Interviewer: The target is a type II toxin-antitoxin system RelE/ParE family toxin, with this sequence: MAIKTFRQSWLEEFWHTGKHKRAPAELEARLLRKMDMLNRAAALKDLQAPPSNRLHALRGDREGQWAISVSGSWRLCFRFQAGDIFDLELVQYH

The starting minibinder is: MITKAELDALIDFLDTSYDPESLARFLRSLRRVDAAVFDNPDVRERAEAYFEYAHEQLGKDPRYAAEYELLRAHARRFGMFREFFGF

Folding the sequences together gives this model.
């Protein structure tokens, strides 16, 4: 499993460099760790661990996407196709 | 007293090592957390994932009976998981 595309160009830059002004500063290390999990998983179900990922399918406007939690309000959203991750995006909910 | 930042760090460590003994240490550390820290949803939702996991992993293990009771006490104090713990 690998991250093939990003919905946000700043997130792609962050992925390759490890830093970006738009990454929430307090979450940088955790965000990188979560993205590394997405890039290295053998299967989607492996993202159920650690339990804090809260892996789930999204509904409504994001039907066909999956999410894992970075924090209580921040999630990585993505599509899973042909064994790979597409349209990766960092989203904040309230 | 444990701050939100310190609690986040504890959970970050737990994300890398969530075996029963690590869960037990986490539950003992929570004795020093003010319930108001869990008004912040960013840390609360992460902790709730581990409360649920600890319930599943420790609930039938006699080696961790004391920590399971501590889990129940924390869930009551923090207002978490009423339906799992029968509050």
């Amino acid at each position: 499993m690998a991250i093939k595309t990003f919905r946000q160009s700043w997130l792609e830059e962050f992925w390759h460099t490890g830093k970006h002004k738009r990454a929430p500063a307090e979450l940088e290390a955790r965000l990188l760790r979560k993205m590394d999990m997405l890039n290295r998983a053998a299967a989607l179900k492996d993202l159920q661990a650690p339990p804090s990922n809260r892996l789930h399918a999204l509904r409504g406007d994001r039907e066909g996407q999956w999410a894992i939690s970075v924090s209580g309000s921040w999630r990585l959203c993505f599509r899973f196709q042909a064994g790979d991750i597409f349209d990766l995006e960092l989203v904040q909910y309230h | 007293m444990i701050t939100k930042a310190e609690l986040d760090a504890l959970i970050d460590f737990l994300d890398t090592s969530y075996d029963p003994e690590s869960l037990a240490r986490f539950l003992r550390s929570l004795r020093r957390v003010d319930a108001a820290v869990f008004d912040n949803p960013d840390v609360r939702e992460r902790a709730e994932a581990y409360f649920e996991y600890a319930h599943e992993q420790l609930g039938k293990d006699p080696r961790y009976a004391a920590e399971y009771e501590l889990l129940r006490a924390h869930a009551r104090r923090f207002g978490m998981f009423r339906e799992f713990f029968g509050f």

Designer: Every structure and outcome here is a computed prediction, with no experimental confirmation.

Interviewer: What does D42G do, in the binder's fourth helix?

Designer: Asp42 hydrogen-bonds to the target's Ser71 and Ser73, and its backbone bonds to that of Gly72. With glycine, predicted affinity decreases. The variant has no reliable pose, but losing the side chain probably loosens its hold on that target loop.

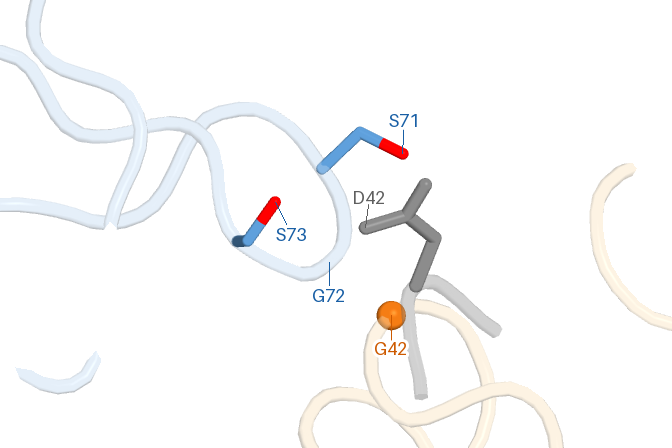
D42G beside target Ser71, Gly72 and Ser73, with the old side chain gray, the new orange and target residues blue. Dashes in these pictures mark polar contacts in a single prediction; the text goes by what most predictions agree on, which may be fewer bonds.

Interviewer: And D15A/Y53R, in the first and fourth helices?

Designer: Asp15 forms a salt bridge with target Arg33, hydrogen-bonds to Ser52 and rests against Pro50, while the binder's Tyr53 lies on target Pro51. Predicted affinity decreases sharply. The new contacts are uncertain, and either the lost acid or the lost ring could be responsible.

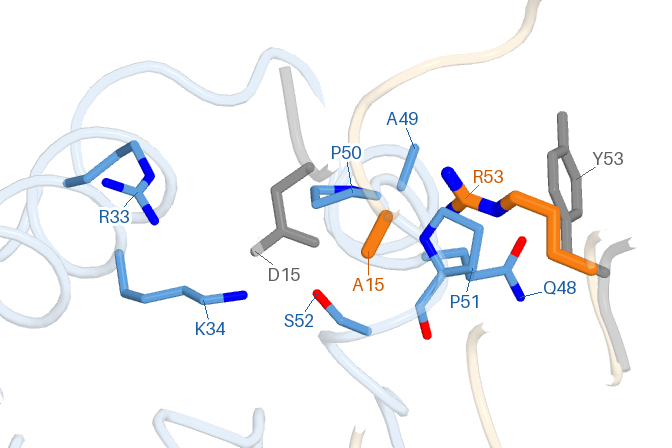
D15A/Y53R laid onto the earlier design's pose, near target Arg33, Pro50, Pro51 and Ser52.

Interviewer: What about D8E, in the first helix?

Designer: Asp8 only grazes target Arg30. Lengthening it decreases predicted affinity and leaves the binder's placement uncertain. The charge is the same, and so faint a contact hardly explains the result.

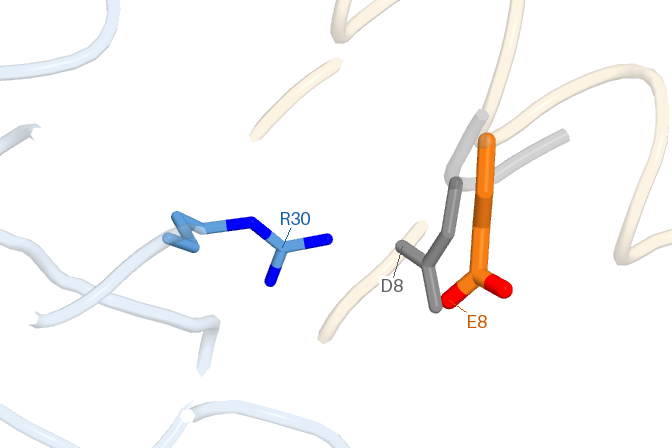
D8E next to target Arg30.

Interviewer: How does E48D fare, in the fourth helix?

Designer: Glu48 just reaches target Arg54. Predicted affinity decreases with aspartate, and no dependable pose emerges. Aspartate is less suited to helices than glutamate, which may contribute.

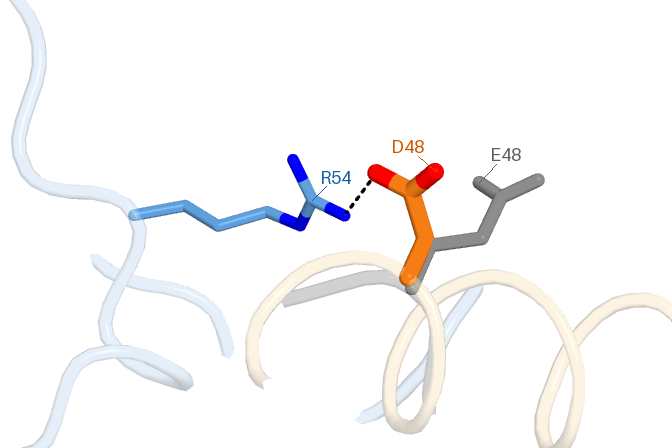
E48D next to target Arg54.

Interviewer: What happens with F81L, in a loop near the binder's end?

Designer: Phe81 brushes target Arg54. Predicted affinity increases, and this variant becomes the baseline. Leu81 makes no lasting contact with the target, but the binder's Glu52 gains a salt bridge to Arg54. Removing the bulky ring may give that arginine room to meet the acid.

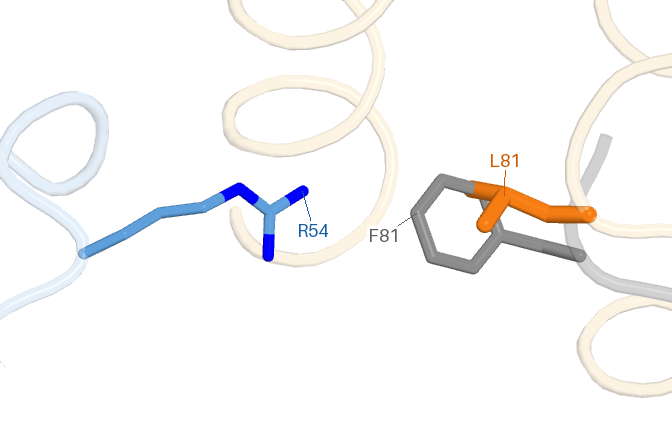
F81L with target Arg54.

Interviewer: With Leu81 in place, what does E45D do?

Designer: Glu45, in the fourth helix, lies against target Gly72 and pairs with Arg75. The change decreases predicted affinity. Asp45 still touches Gly72, but now engages target Arg54 through packing, a salt bridge and a backbone hydrogen bond. The shorter acid apparently cannot reach Arg75, and its new partner seems not to compensate.

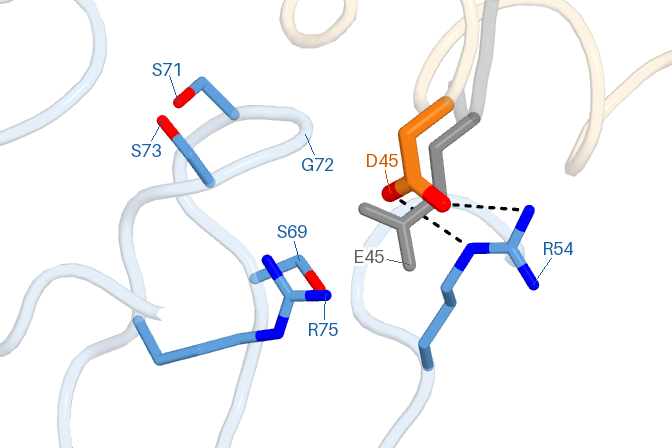
E45D among target Arg54, Gly72 and Arg75.

Interviewer: And D12E/E52Q together?

Designer: Asp12, in the first helix, bridges target Arg30 and Arg33, and Glu52, in the fourth, pairs with target Arg54. Here predicted affinity decreases. Glu12 keeps both salt bridges, while Gln52 loses its partner. The binder's Asp42 also turns to Arg30, giving up hydrogen bonds to target Ser71 and the backbones of Gly72 and Ser73. That rearrangement may be costly, though it cannot be assigned to either change.

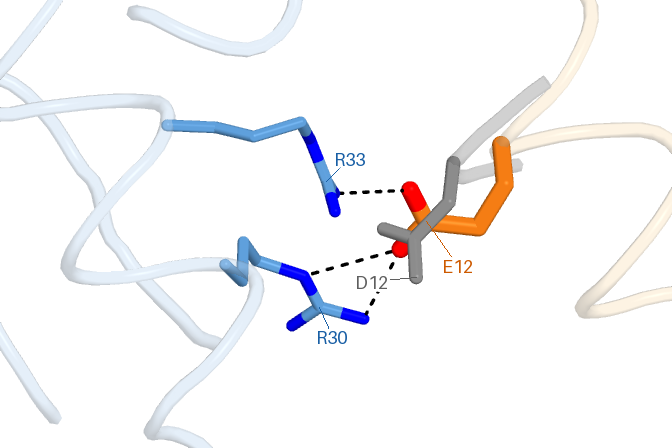
D12E, from D12E/E52Q, with target Arg30 and Arg33.

Interviewer: What about Y18H, in the loop after the first helix?

Designer: Tyr18 sits against target Pro50 and Pro51. There is a large decrease in predicted affinity, with no trustworthy pose. Aromatic rings stack well on proline, and the smaller, more polar histidine probably covers this pair less effectively.

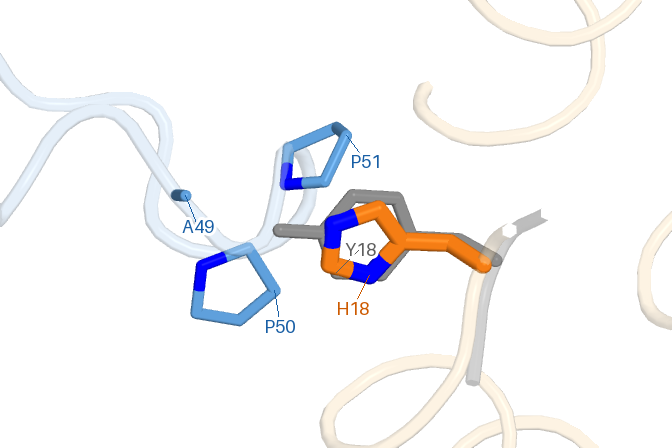
Y18H beside target Ala49, Pro50 and Pro51.

Interviewer: Back at binder position 48, how does E48G do?

Designer: It removes the glutamate that lightly touches target Arg54, and predicted affinity decreases. The binding geometry is unresolved, but glycine could loosen the helix as well as removing a charge near that arginine.

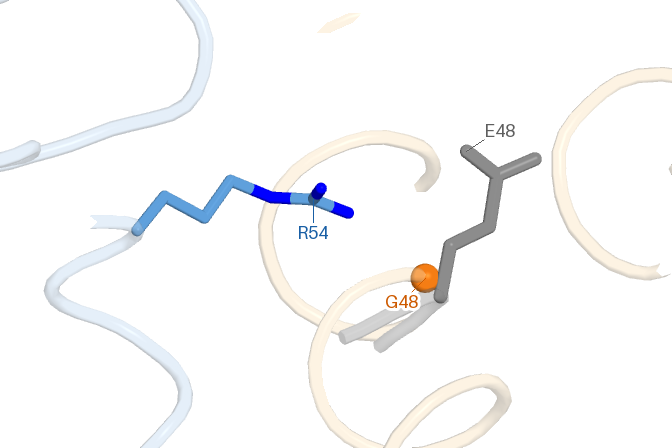
E48G next to target Arg54.

Interviewer: What does D12E do alone?

Designer: Asp12 pairs with target Arg30 and Arg33 and also leans on the latter. Predicted affinity decreases steeply, a bigger fall than with E52Q alongside. Without a reliable pose, that difference goes unexplained. Since the charge is retained, the site seems sensitive to the acid's length.

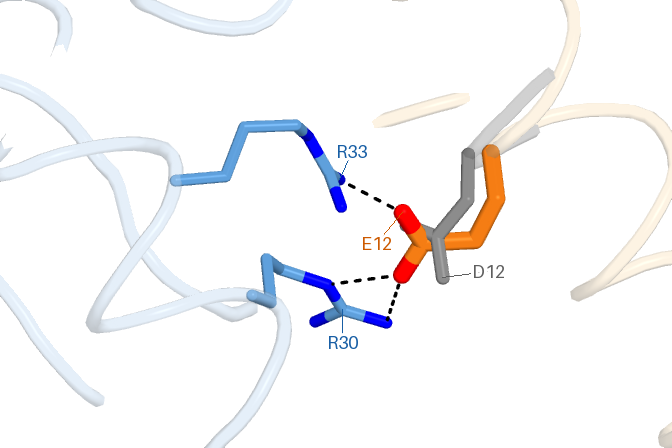
D12E with target Arg30 and Arg33.

Interviewer: And D42G, now on the Leu81 baseline?

Designer: Asp42 is hydrogen-bonded along the target loop from Ser71 to Ser73. Again predicted affinity decreases. Gly42 retains only the backbone bond to target Gly72, which suggests that the side chain's own bonds and packing matter.

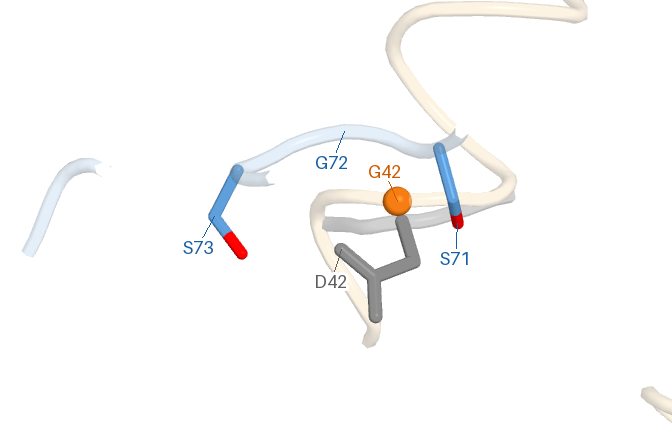
D42G against target Ser71, Gly72 and Ser73.

Interviewer: What comes of E48S?

Designer: Glu48 has only its glancing contact with target Arg54. Serine decreases predicted affinity, and the pose is uncertain. Aspartate, glycine and serine all favor helices less than glutamate does, so helix stability is a plausible common explanation, as is lost reach toward the arginine.

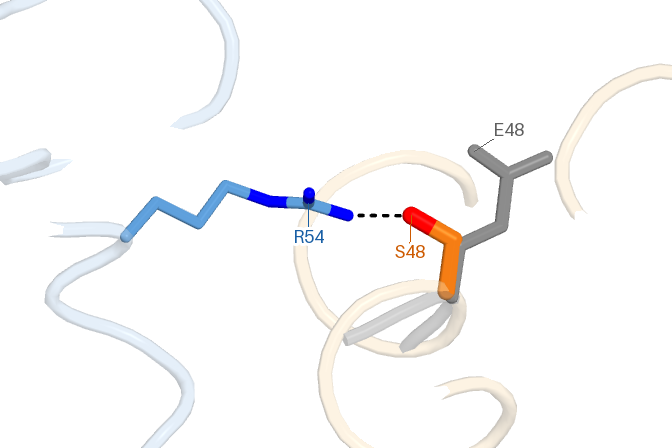
E48S next to target Arg54.

Interviewer: One residue along, what about A49G?

Designer: Ala49 nestles against target Arg54. Predicted affinity decreases greatly, and the binder cannot be placed with confidence. Alanine's methyl group probably does two jobs, giving the arginine a surface to rest on and steadying the fourth helix.

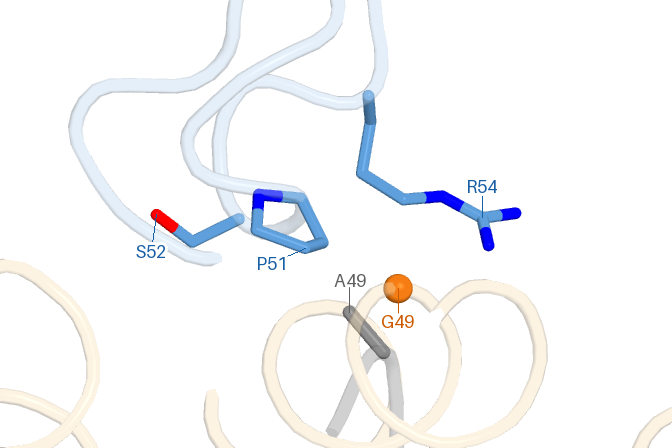
A49G near target Pro51, Ser52 and Arg54.

Interviewer: How does N40D/R46L turn out?

Designer: Asn40, in a binder loop, has no consistent target contact. Arg46, in the fourth helix, touches target Ser71 and Arg30, putting two positive charges close together. The pair of changes increases predicted affinity, and both enter the baseline. Leu46 fits against target Ser52 and Ser71, Asp40 still has no steady partner, and the binder's Asp42 loses a hydrogen bond to the backbone of target Gly72. Relief of charge repulsion is a likely reason, but the added acid might also help at a distance, and neither change is tested alone.

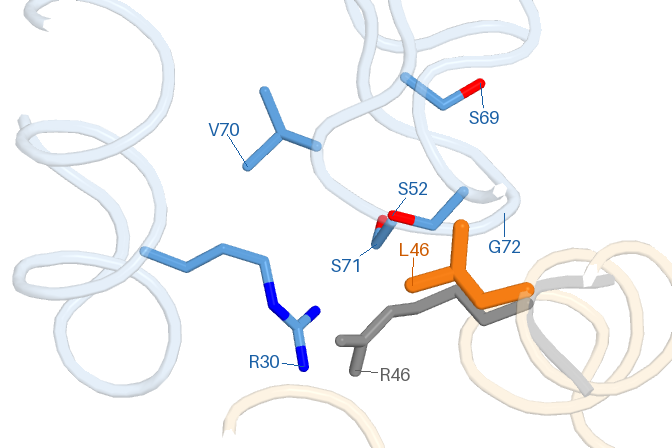
R46L, from N40D/R46L, among target Arg30, Ser52 and Ser71.

Interviewer: What does T16E do, in the first helix?

Designer: Thr16 has no regular partner on the target. With glutamate, predicted affinity increases, so the change is carried forward. Glu16 forms a salt bridge with target Arg33, apparently supplying the reach and charge that threonine lacks.

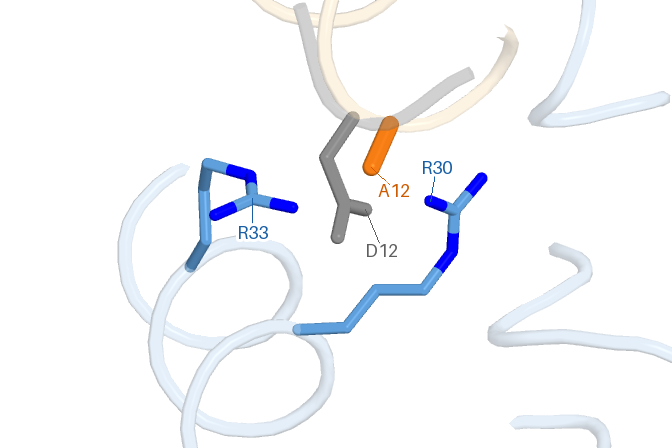
T16E beside target Arg33.

Interviewer: What about D12A/E48A, made on the N40D/R46L baseline just before T16E joins it?

Designer: Asp12 holds target Arg30 and Arg33 through salt bridges, and Glu48 skims target Arg54. Predicted affinity decreases by a wide margin, with no dependable pose. The lost bridges are the obvious suspect, but other changes at binder position 48 are also unfavorable, so both may contribute.

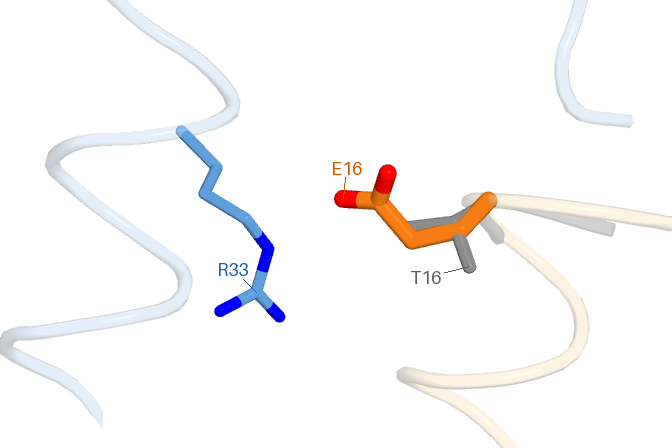
T16E, the change that follows D12A/E48A, beside target Arg33.

Interviewer: With Glu16 in the baseline, how does L46I fare?

Designer: Leu46 now rests on target Ser71. Its isomer decreases predicted affinity. Ile46 touches target Ser52 as well as Ser71, and the binder's Asp42 regains its bond to the Gly72 backbone, so the contacts do not explain the loss. Isoleucine branches close to the backbone and may sit less comfortably in the helix.

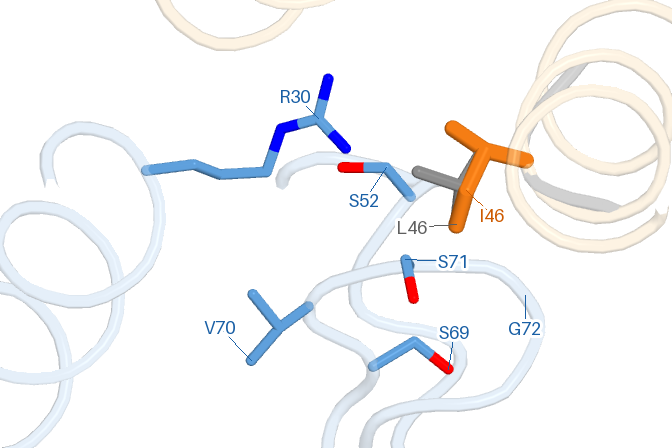
L46I among target Arg30, Ser52 and Ser71.

Interviewer: And D42L?

Designer: Asp42 has its hydrogen bonds to target Ser71, Gly72 and Ser73. Leucine brings a large decrease in predicted affinity, and its contacts are unclear. Its side chain cannot accept hydrogen bonds, and it probably adds unwelcome greasy bulk against a polar loop.

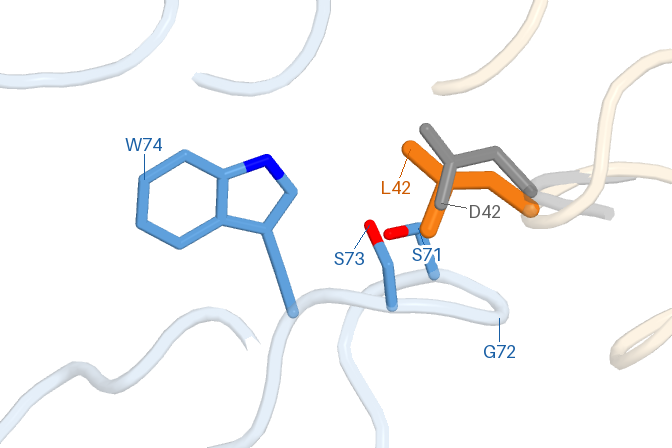
D42L laid onto the earlier design's pose, by target Ser71, Gly72, Ser73 and Trp74.

Interviewer: What happens with D42G/L46F?

Designer: Asp42 bonds to that same target loop, and Leu46 lies against its Ser71. Predicted affinity decreases strongly. Gly42 scarcely meets target Gly72, while Phe46 spreads across target Arg30, Ser52, Ser69, Val70 and Ser71. The binder's Glu45 gains packing against target Arg54, but its Tyr50 loses touch with Ser52. Broader contact seems not to replace the hydrogen bonds, and the ring may crowd its neighbors, though its effect is not isolated.

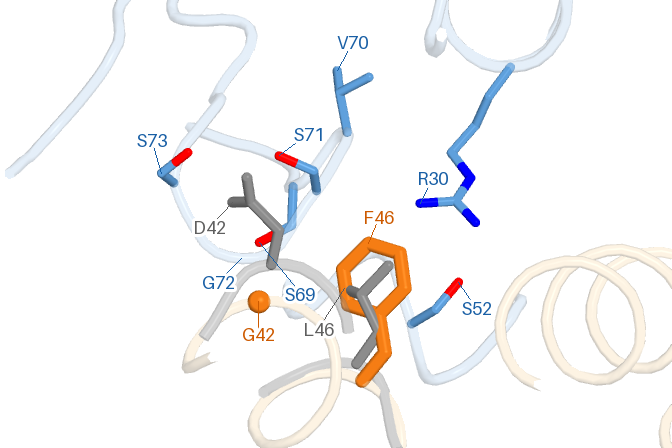
D42G/L46F with target Arg30, Ser52 and the stretch from Ser69 to Ser73.

Interviewer: Which design comes out best overall?

Designer: The one carrying T16E/N40D/R46L/F81L. Its predicted affinity increases greatly over the start, and its interface is modelled with confidence. Its sequence is: MITKAELDALIDFLDESYDPESLARFLRSLRRVDAAVFDDPDVRELAEAYFEYAHEQLGKDPRYAAEYELLRAHARRFGMLREFFGF

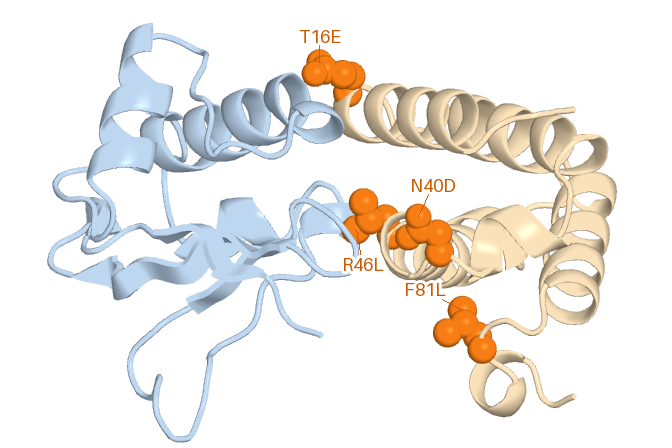
The final complex, with the target pale blue, the binder pale orange and side chains that differ from the start as orange spheres.

Interviewer: So what does this target want from a binder?

Designer: The predictions favor acids along the binder's first helix, facing a basic target helix. In the final design, Asp8 pairs with target Arg30, Asp12 with Arg30 and Arg33, Asp15 with Lys34, and Glu16 with Arg33. Length matters too: aspartate is preferred at binder positions 8 and 12, and glutamate at 48 and at 45, where it reaches target Arg54 and Arg75.

They also favor Asp42 for hydrogen bonding to the target's Ser71 to Ser73 loop, and the binder's aromatic Tyr18, Tyr50 and Tyr53 around target Pro50 and Pro51. Ala49 suits the spot against target Arg54. Leucine does best of the residues tried at binder position 46, though it arrives with Asp40, and it is preferred to phenylalanine at 81.

The predictions argue against glycine in the fourth helix, histidine at position 18, removing the acid at 42, and probably any positive charge beside target Arg30.